# Shaping a minibinder against Group-specific protein

Target, Group-specific protein: MKIWKRISDQGRHSIPLQPVLWIDGSKKENECPNIAVTLQIRSMYKEKFSYELIYDVNDILIIRIEVENKGMEMISRVVVSHMIRDYFAYIPNSLKADKGMSEFLFQLVRWRIDNLLPDEKVELICKIKANKDKALKNALFQATYTFQYNGVSYGPLQTNEVVVRQ

Starting binder, 68 residues in three helices: QTNEERAAEMKEEAREEIERLRKRAEAEGDGSEKAYKYRQLVKVFQRLLAEDDPNEIAALYYALKRYL

In silico complex, binder last:
């Protein structure tokens, strides 16, 4: 049975994401390498990244995605995908990553990292602008990621959430 | 079910969504901001269809579903 038969037919109804690790159908779904993929945001006019933010009209916001290998072995083929919410516009040429390849397409940020050594921590940043006084009361940001560890694929997995309010 | 088979199902869902988005874009008319958005989403789904790695496909698929 297809659970995603009519994505756009739902209107506001979200289609449930698969909560399982994508490990070739293995029952060891709760065993995962020690990787952390974290999403945070700040205003350009504030110093600290956070998990929630109240923004002003025309504020410039900085999104940060961090990937950290907290394990003892290499993690490979890390893929992070993030769709920026409709009420925000990407600022051209603002996408920067410590490692790997990144691109922006429409509202999509893609980031690929071939290898991440033990204790290695890398970040990607980009800038967005809130253009309208009537922006959403709550905009929810969350990225999806996959990776490989010892030849086994993991994911799709979700980052923490970030809440952005006006 | 293998990762390749799951990725193939995601691609089939993506093909269905592309058709729906194109019809919506046609219904909105060429000058519409919504039509532009739908056509851009078609391009993103087409990028998903061009991927061969199940991990790339899954990451794109779930990001797109959360957006819609």
């Amino acid at each position: 049975m297809k659970i995603w038969k009519r994505i756009s037919d739902q209107g506001r109804h979200s289609i449930p994401l698969q909560p399982v690790l994508w490990i070739d159908g293995s029952k060891k779904e709760n065993e995962c390498p020690n990787i952390a993929v974290t999403l945070q945001i700040r205003s350009m006019y504030k110093e600290k990244f956070s998990y929630e933010l109240i923004y002003d009209v025309n504020d410039i916001l900085i999104i940060r995605i961090e990937v950290e290998n907290k394990g003892m072995e290499m993690i490979s083929r890390v893929v992070v995908s993030h769709m920026i919410r409709d009420y925000f516009a990407y600022i051209p040429n603002s996408l920067k990553a410590d490692k790997g390849m990144s691109e922006f397409l429409f509202q999509l940020v893609r980031w690929r990292i071939d290898n991440l050594l033990p204790d290695e921590k890398v970040e990607l940043i980009c800038k967005i602008k809130a253009n309208k006084d009537k922006a959403l009361k709550n905009a929810l940001f969350q990225a999806t990621y996959t990776f490989q560890y010892n030849g086994v694929s993991y994911g799709p997995l979700q980052t923490n959430e970030v809440v952005v309010r006006q | 079910q293998t990762n390749e088979e799951r990725a193939a199902e995601m691609k089939e869902e993506a093909r269905e969504e592309i058709e729906r988005l194109r019809k919506r874009a046609e219904a909105e008319g060429d000058g519409s901001e919504k039509a532009y958005k739908y056509r851009q989403l078609v391009k993103v789904f087409q990028r998903l269809l061009a991927e061969d790695d199940p991990n790339e496909i899954a990451a794109l698929y779930y990001a797109l579903k959360r957006y819609l």

The site is a sheet and its neighboring loops. Binder helix 3 lies across target Val79, Ser81, Met83 and Thr144, while helix 2 meets target Leu105 and Phe106. Target Arg77, Asp86, Arg110 and Arg112 supply charges.

All structures and binding effects here are computed predictions, not experimental measurements. Each step starts from the best design so far. Mutated residues belong to the binder, and the partners they touch belong to the target.

## The sheet beneath helix 3

Step 1. Binder Glu13 rests on Trp4, and Ala59 on Val79. What does Glu13→Ala + Ala59→Val do?

Prediction: The pair is predicted to be neutral and is not kept. Ala13 only grazes His13, while Val59 meets Ser81, Thr144, Tyr145 and Thr146 in a shifted pose. Valine appears to fit without adding much.

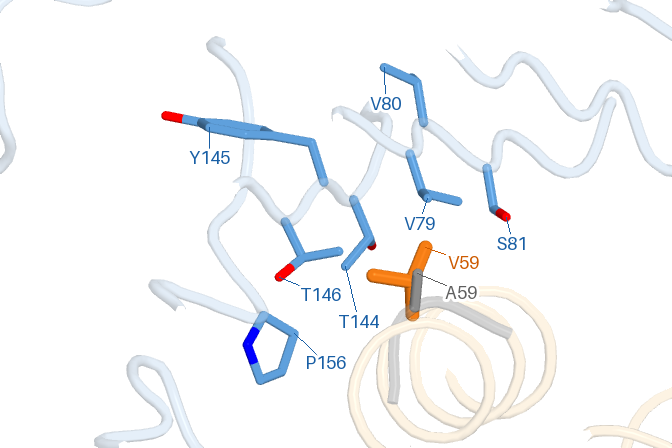
Ala59→Val near target Val79, Ser81 and Thr146, with the old side chain gray, the new one orange and target residues blue. Dashes in these pictures mark polar contacts in a single prediction; the text follows the consensus of the predictions, so the two can differ.

Step 2. Binder Leu60 touches Leu108, and Tyr62 touches Gln18, Thr144 and Pro156. How does Leu60→Asp + Tyr62→Thr fare?

Prediction: This variant is expected to be a much stronger binder, and both mutations carry forward. The pose shifts, with Asp60 forming hydrogen bonds to Ser81 and a salt bridge to Arg110. Thr62 retains Thr144 and Pro156. A carboxylate probably suits a hydroxyl and a positive charge better than leucine does, though the smaller residue at 62 may also contribute.

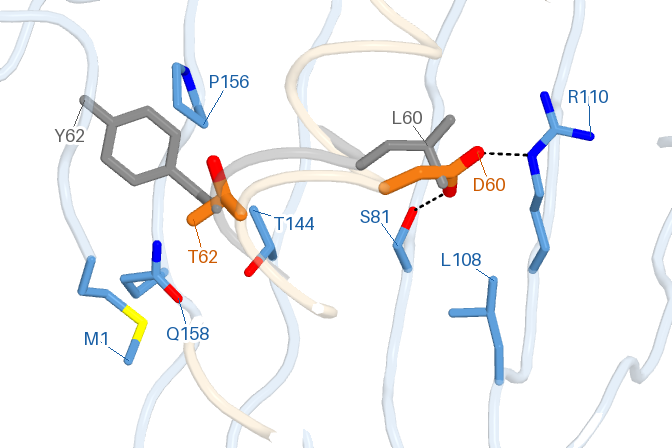
Leu60→Asp + Tyr62→Thr beside target Ser81, Arg110, Thr144 and Pro156.

Step 3. Binder Lys37 pairs with Asp86 and leans on Phe106, while Ala59 touches Val79. What follows from Lys37→Met + Ala59→Tyr?

Prediction: The mutations are predicted to diminish binding sharply and are dropped. No reliable pose emerges. Tyrosine may crowd the sheet, and methionine cannot form a salt bridge.

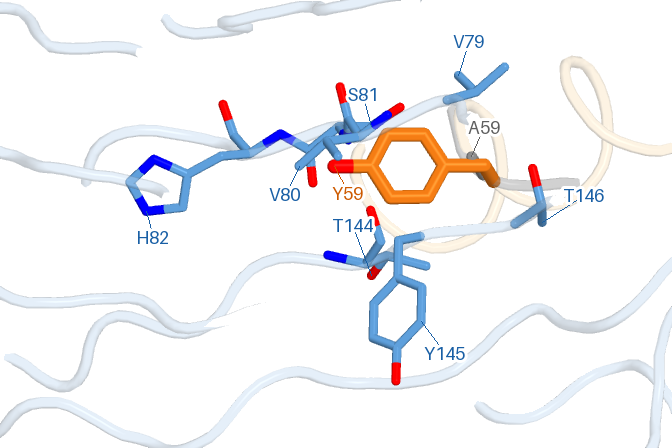
Ala59→Tyr laid onto the earlier pose, near target Val79, Ser81 and Thr144.

Step 4. Binder Ala58 grazes Thr146 and Pro156, and Ala63 sits on Ser81. What is the effect of Ala58→Arg + Ala63→His?

Prediction: A much weaker binder is expected, so neither stays. Arg58 hydrogen-bonds to the Gly155 backbone, and His63 to Thr144 and the Met83 backbone. However, the pose shifts and helix 2 loses some packing against Leu105 and Phe106. The added bulk may lever the binder out of place.

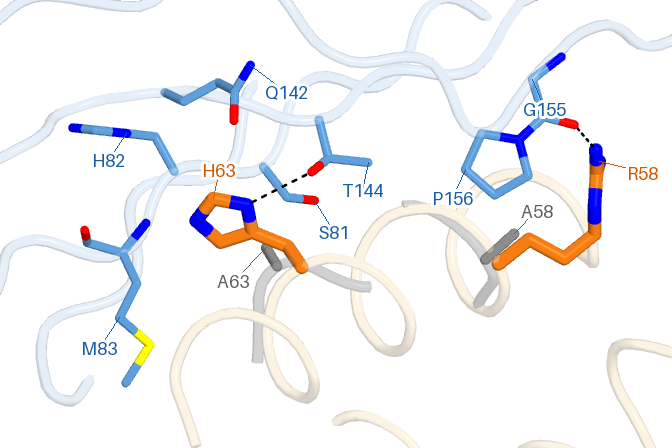
Ala58→Arg + Ala63→His with target Ser81, Met83, Thr144 and Gly155.

Step 5. Binder Arg6 has no steady partner, while Arg66 lies against Gln142 and hydrogen-bonds to it. What about Arg6→Ala + Arg66→Lys?

Prediction: Binding is expected to stay about the same, and the pair is set aside. Ala6 touches Trp4. Lys66 preserves the bond to Gln142, suggesting that either long donor can serve.

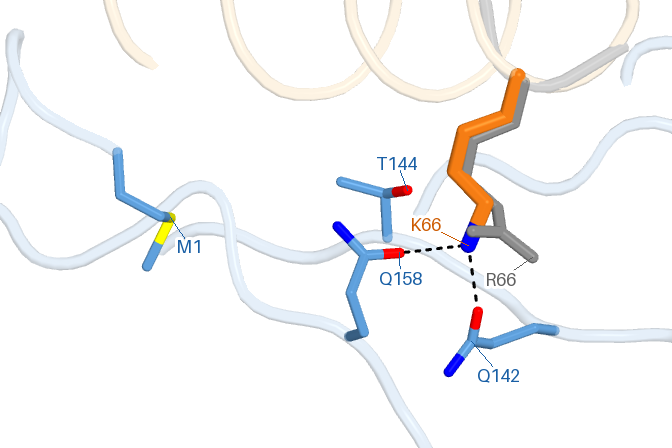
Arg66→Lys near target Gln142, Thr144 and Gln158.

Step 6. Binder Thr62 contacts Thr144 and Pro156. Tyr67 hydrogen-bonds to Asp86 and also touches Met83, Phe106 and Gln107. How does Thr62→Arg + Tyr67→Leu compare?

Prediction: The combination is predicted to be strongly deleterious and is discarded. The binder cannot be placed with confidence. Arginine may fit poorly against the sheet, and leucine lacks tyrosine's ring and hydroxyl.

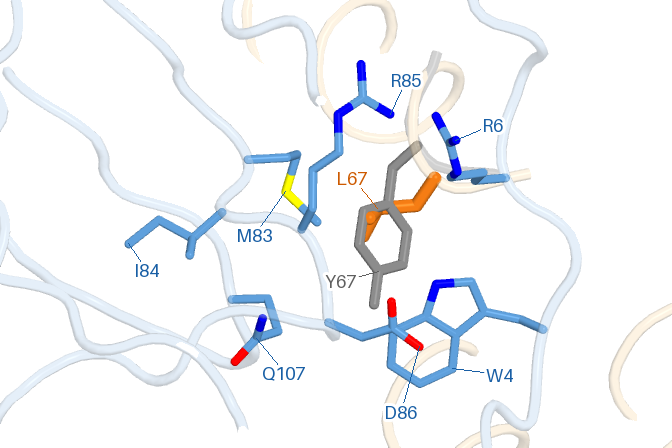
Tyr67→Leu with target Met83, Asp86 and Gln107.

Step 7. With binder Ala59 on Val79 and Leu64 on Met83, what does Ala59→Gln + Leu64→Val bring?

Prediction: It is predicted to diminish binding greatly and is not kept. Gln59 hydrogen-bonds to Ser81, Thr146 and the target backbone, but binder Asn55 and Asp60 lose hydrogen bonds, and Val64 hardly reaches Met83. The new bonds probably fail to repay the disturbed ones and the looser packing.

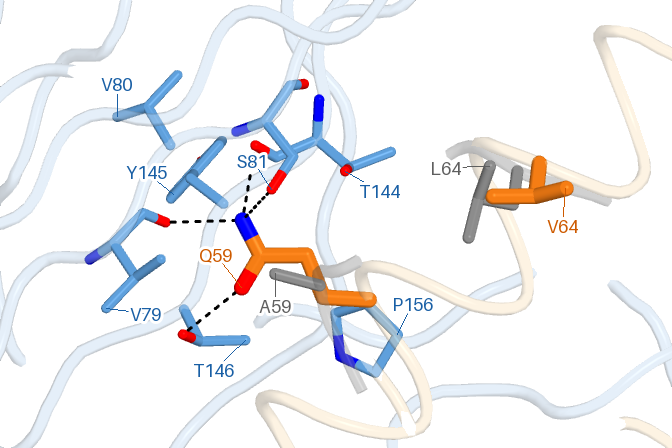
Ala59→Gln + Leu64→Val with target Val79, Ser81, Thr144 and Thr146.

## The helix 2 flank

Step 8. Binder Glu4 makes no steady contact, and Val44 touches Leu105 and Phe106. What happens with Glu4→Leu + Val44→Leu?

Prediction: The pair is predicted to boost binding and joins the best design so far. Leu44 keeps both partners and adds Met83 and Leu108, plausibly filling this hydrophobic patch more completely. Leu4 meets Pro19, and binder Gln1 and Asn3 form backbone hydrogen bonds with Trp22 and Val20, respectively. Either mutation could account for the gain.

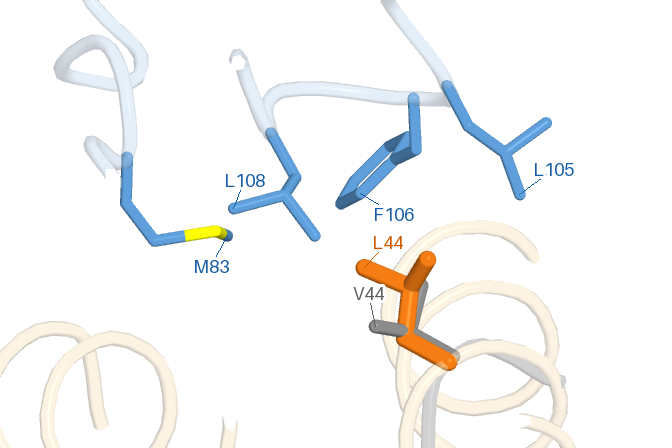
Val44→Leu among target Met83, Leu105, Phe106 and Leu108, with the old binder laid onto the new pose.

Step 9. Binder Glu33 forms a salt bridge with Lys134, as Lys37 does with Asp86 while touching Phe106. How does Glu33→Trp + Lys37→Leu fare?

Prediction: This variant is expected to be a weaker binder and is dropped. Trp33 only brushes Asp86 and Lys134, Leu37 rests on Asp86, and the shifted binder loses N-terminal contacts. Hydrophobic side chains seem poor replacements for the two charge pairs.

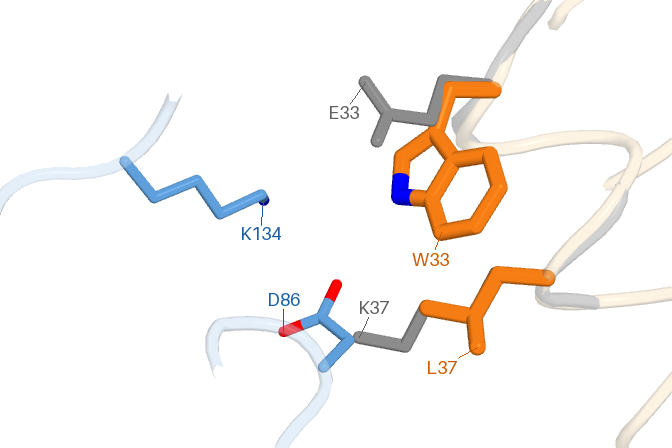
Glu33→Trp + Lys37→Leu near target Asp86 and Lys134, with the old binder laid onto the new pose.

## The binder's N-terminus and helix 3

Step 10. Binder Leu4 lies on Pro19, and Ala59 on Val79. What results from Leu4→Tyr + Ala59→Lys?

Prediction: The change is predicted to be highly deleterious and is rejected. The pose is too uncertain to show contacts. Crowding at 59 would fit the earlier tyrosine and glutamine results, although Tyr4 may share the blame.

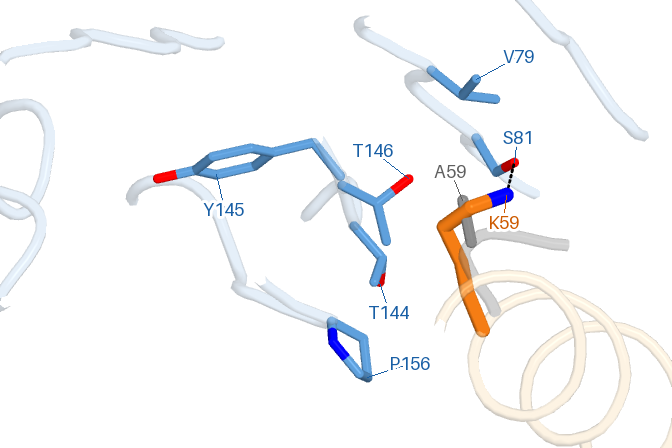
Ala59→Lys near target Val79, Ser81 and Thr146.

Step 11. Binder Asn3 bonds to the Val20 backbone and touches Trp22, while Arg66 hydrogen-bonds to Gln142 and Gln158. What does Asn3→Pro + Arg66→Lys do?

Prediction: A neutral effect is predicted, and neither is kept. Lys66 holds both partners. Pro3, which has no backbone NH to donate, touches Ser153 instead, and neighboring contacts with Pro19 and Trp22 disappear. Those contacts may be worth little.

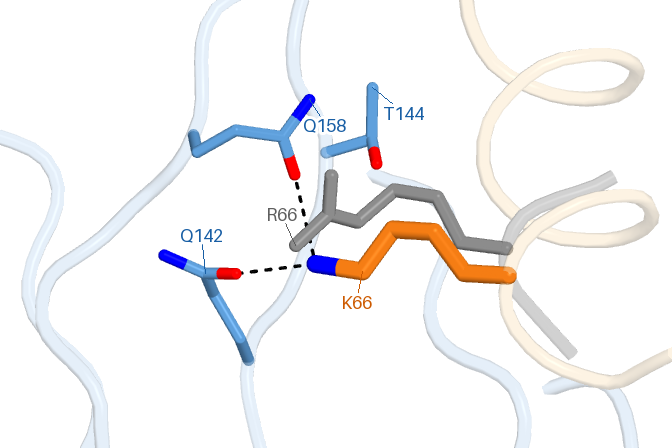
Arg66→Lys alongside target Gln142, Thr144 and Gln158.

Step 12. Binder Glu56 forms salt bridges with Arg110 and Arg112 and, like Ala59, touches Val79. What about Glu56→Phe + Ala59→Tyr?

Prediction: The variant is expected to be a far weaker binder and is discarded. It has no dependable pose. Phenylalanine removes a charge that complements the arginines, but Tyr59 also appears in step 3 and might explain the loss alone.

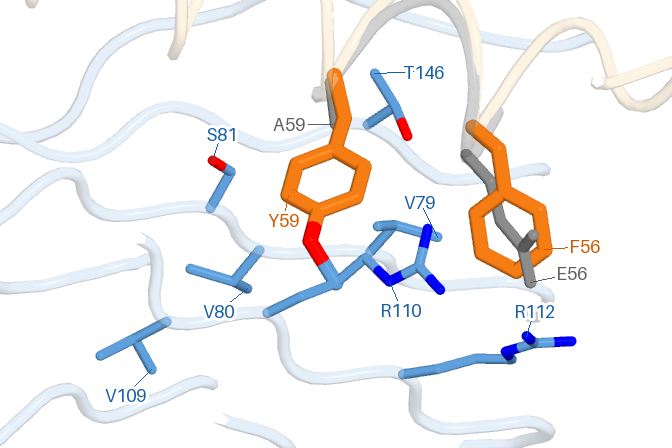
Glu56→Phe + Ala59→Tyr with target Val79, Arg110 and Arg112.

Step 13. Binder Arg6 now rests on Trp22, and Thr62 on Thr144 and Pro156. How does Arg6→Lys + Thr62→Pro compare?

Prediction: The pair is predicted to be neutral and is not adopted. Lys6 skims Pro156, and Pro62 keeps threonine's partners, so the hydroxyl seems dispensable. As the pose shifts, new hydrogen bonds from binder Arg66 may offset lost N-terminal contacts.

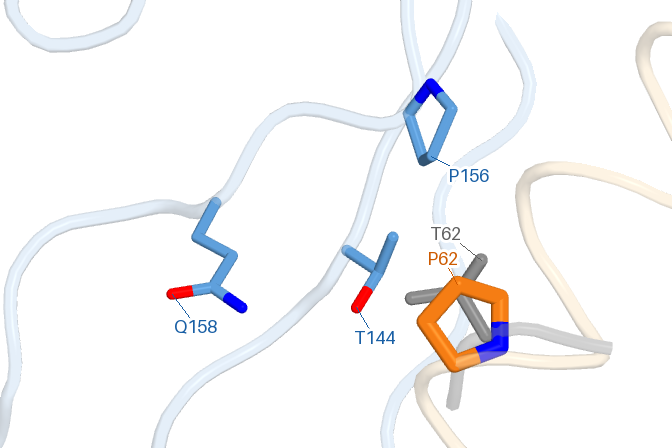
Thr62→Pro near target Thr144, Pro156 and Gln158.

Step 14. Binder Asp60 bonds to Ser81 and pairs with Arg110, while Ala63 sits on Ser81. What follows from Asp60→Gln + Ala63→Gly?

Prediction: These mutations are predicted to diminish binding and are dropped. Gln60 scarcely engages Ser81 or Arg110, and Gly63 makes only glancing contact. This supports a role for the carboxylate, though glycine also removes packing and may loosen the helix.

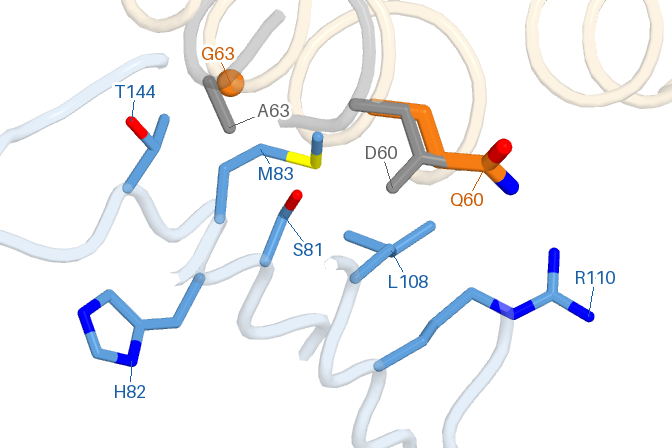
Asp60→Gln + Ala63→Gly with target Ser81, Met83 and Arg110.

## The edges of the site

Step 15. Binder Asn3 contacts Val20 and Trp22, whereas Glu13 has no steady partner. What is the effect of Asn3→Pro + Glu13→Asp?

Prediction: Little change in binding is expected, and the best design so far stands. Pro3 grazes Ser153, Asp13 finds no lasting contact, and the N-terminus lets go of Pro19 and Trp22. Its contacts again look optional.

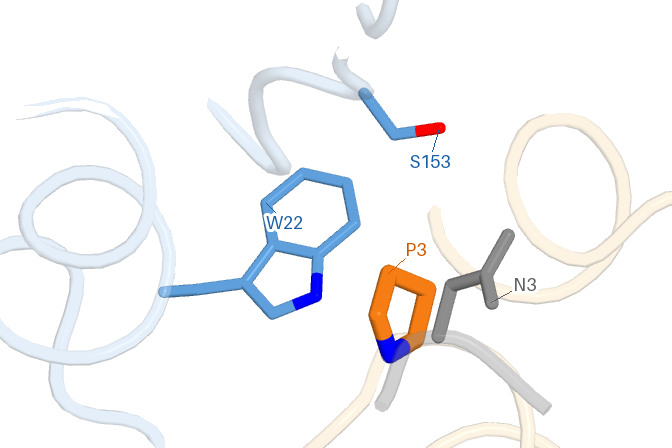
Asn3→Pro with target Trp22 and Ser153, with the old binder laid onto the new pose.

Step 16. Binder Lys37 engages Asp86 and Phe106, and Tyr67 lies against Met83 and Gln107. How does Lys37→Phe + Tyr67→Met fare?

Prediction: The pair is predicted to be deleterious and is not kept. Phe37 touches Asp86 without a salt bridge, Met67 trades Gln107 for Arg85, and binder Asp60 loses its backbone bond to Ser81. The missing charge, the missing tyrosine or both may be responsible.

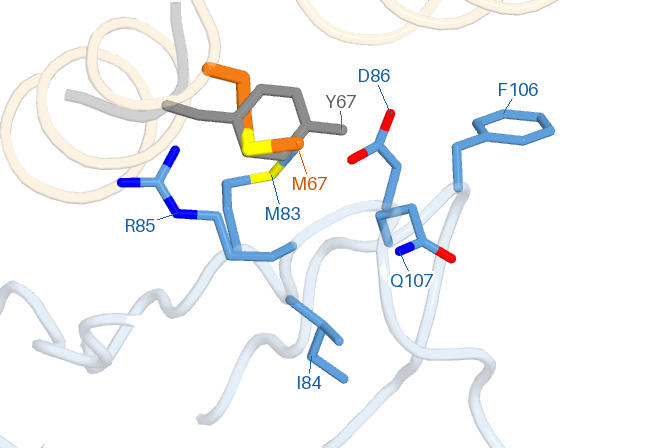
Tyr67→Met near target Met83, Arg85 and Gln107.

## The whole interface

The best design overall carries Glu4→Leu + Val44→Leu + Leu60→Asp + Tyr62→Thr and is expected to be a much stronger binder than the starting design.

Final sequence: QTNLERAAEMKEEAREEIERLRKRAEAEGDGSEKAYKYRQLVKLFQRLLAEDDPNEIAADYTALKRYL

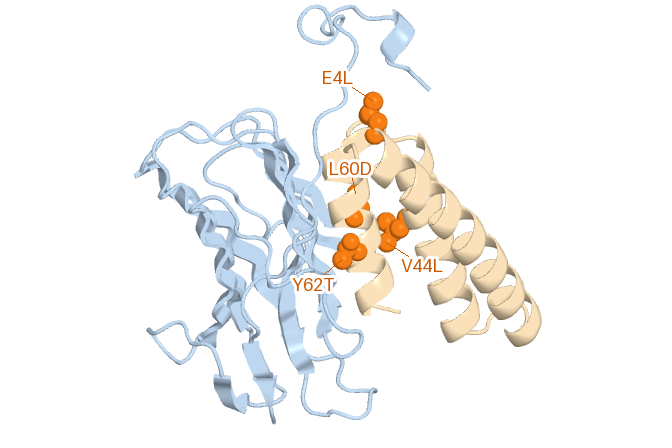
The final complex, with the target pale blue, the binder pale orange and side chains that differ from the start as orange spheres.

Because the mutations come in pairs, preferences at single positions are inferences. The predictions favor a helix 3 that lies close to the sheet, with alanine at binder positions 58, 59 and 63 and a compact residue at 62. Valine is tolerated at 59.

Around that center, they favor complementary charges: binder Asp60 for target Ser81 and Arg110, Glu56 for Arg110 and Arg112, Lys37 for Asp86, and Glu33 for Lys134. Binder Leu44, Leu64 and Tyr67 cover the hydrophobic surface around target Met83, and either arginine or lysine at 66 reaches target Gln142. The binder's N-terminal contacts appear to matter less.

The predictions argue against long or bulky side chains at 58, 59 and 63, against trading salt bridges for hydrophobic contacts, and against adding hydrogen bonds at the expense of the existing fit.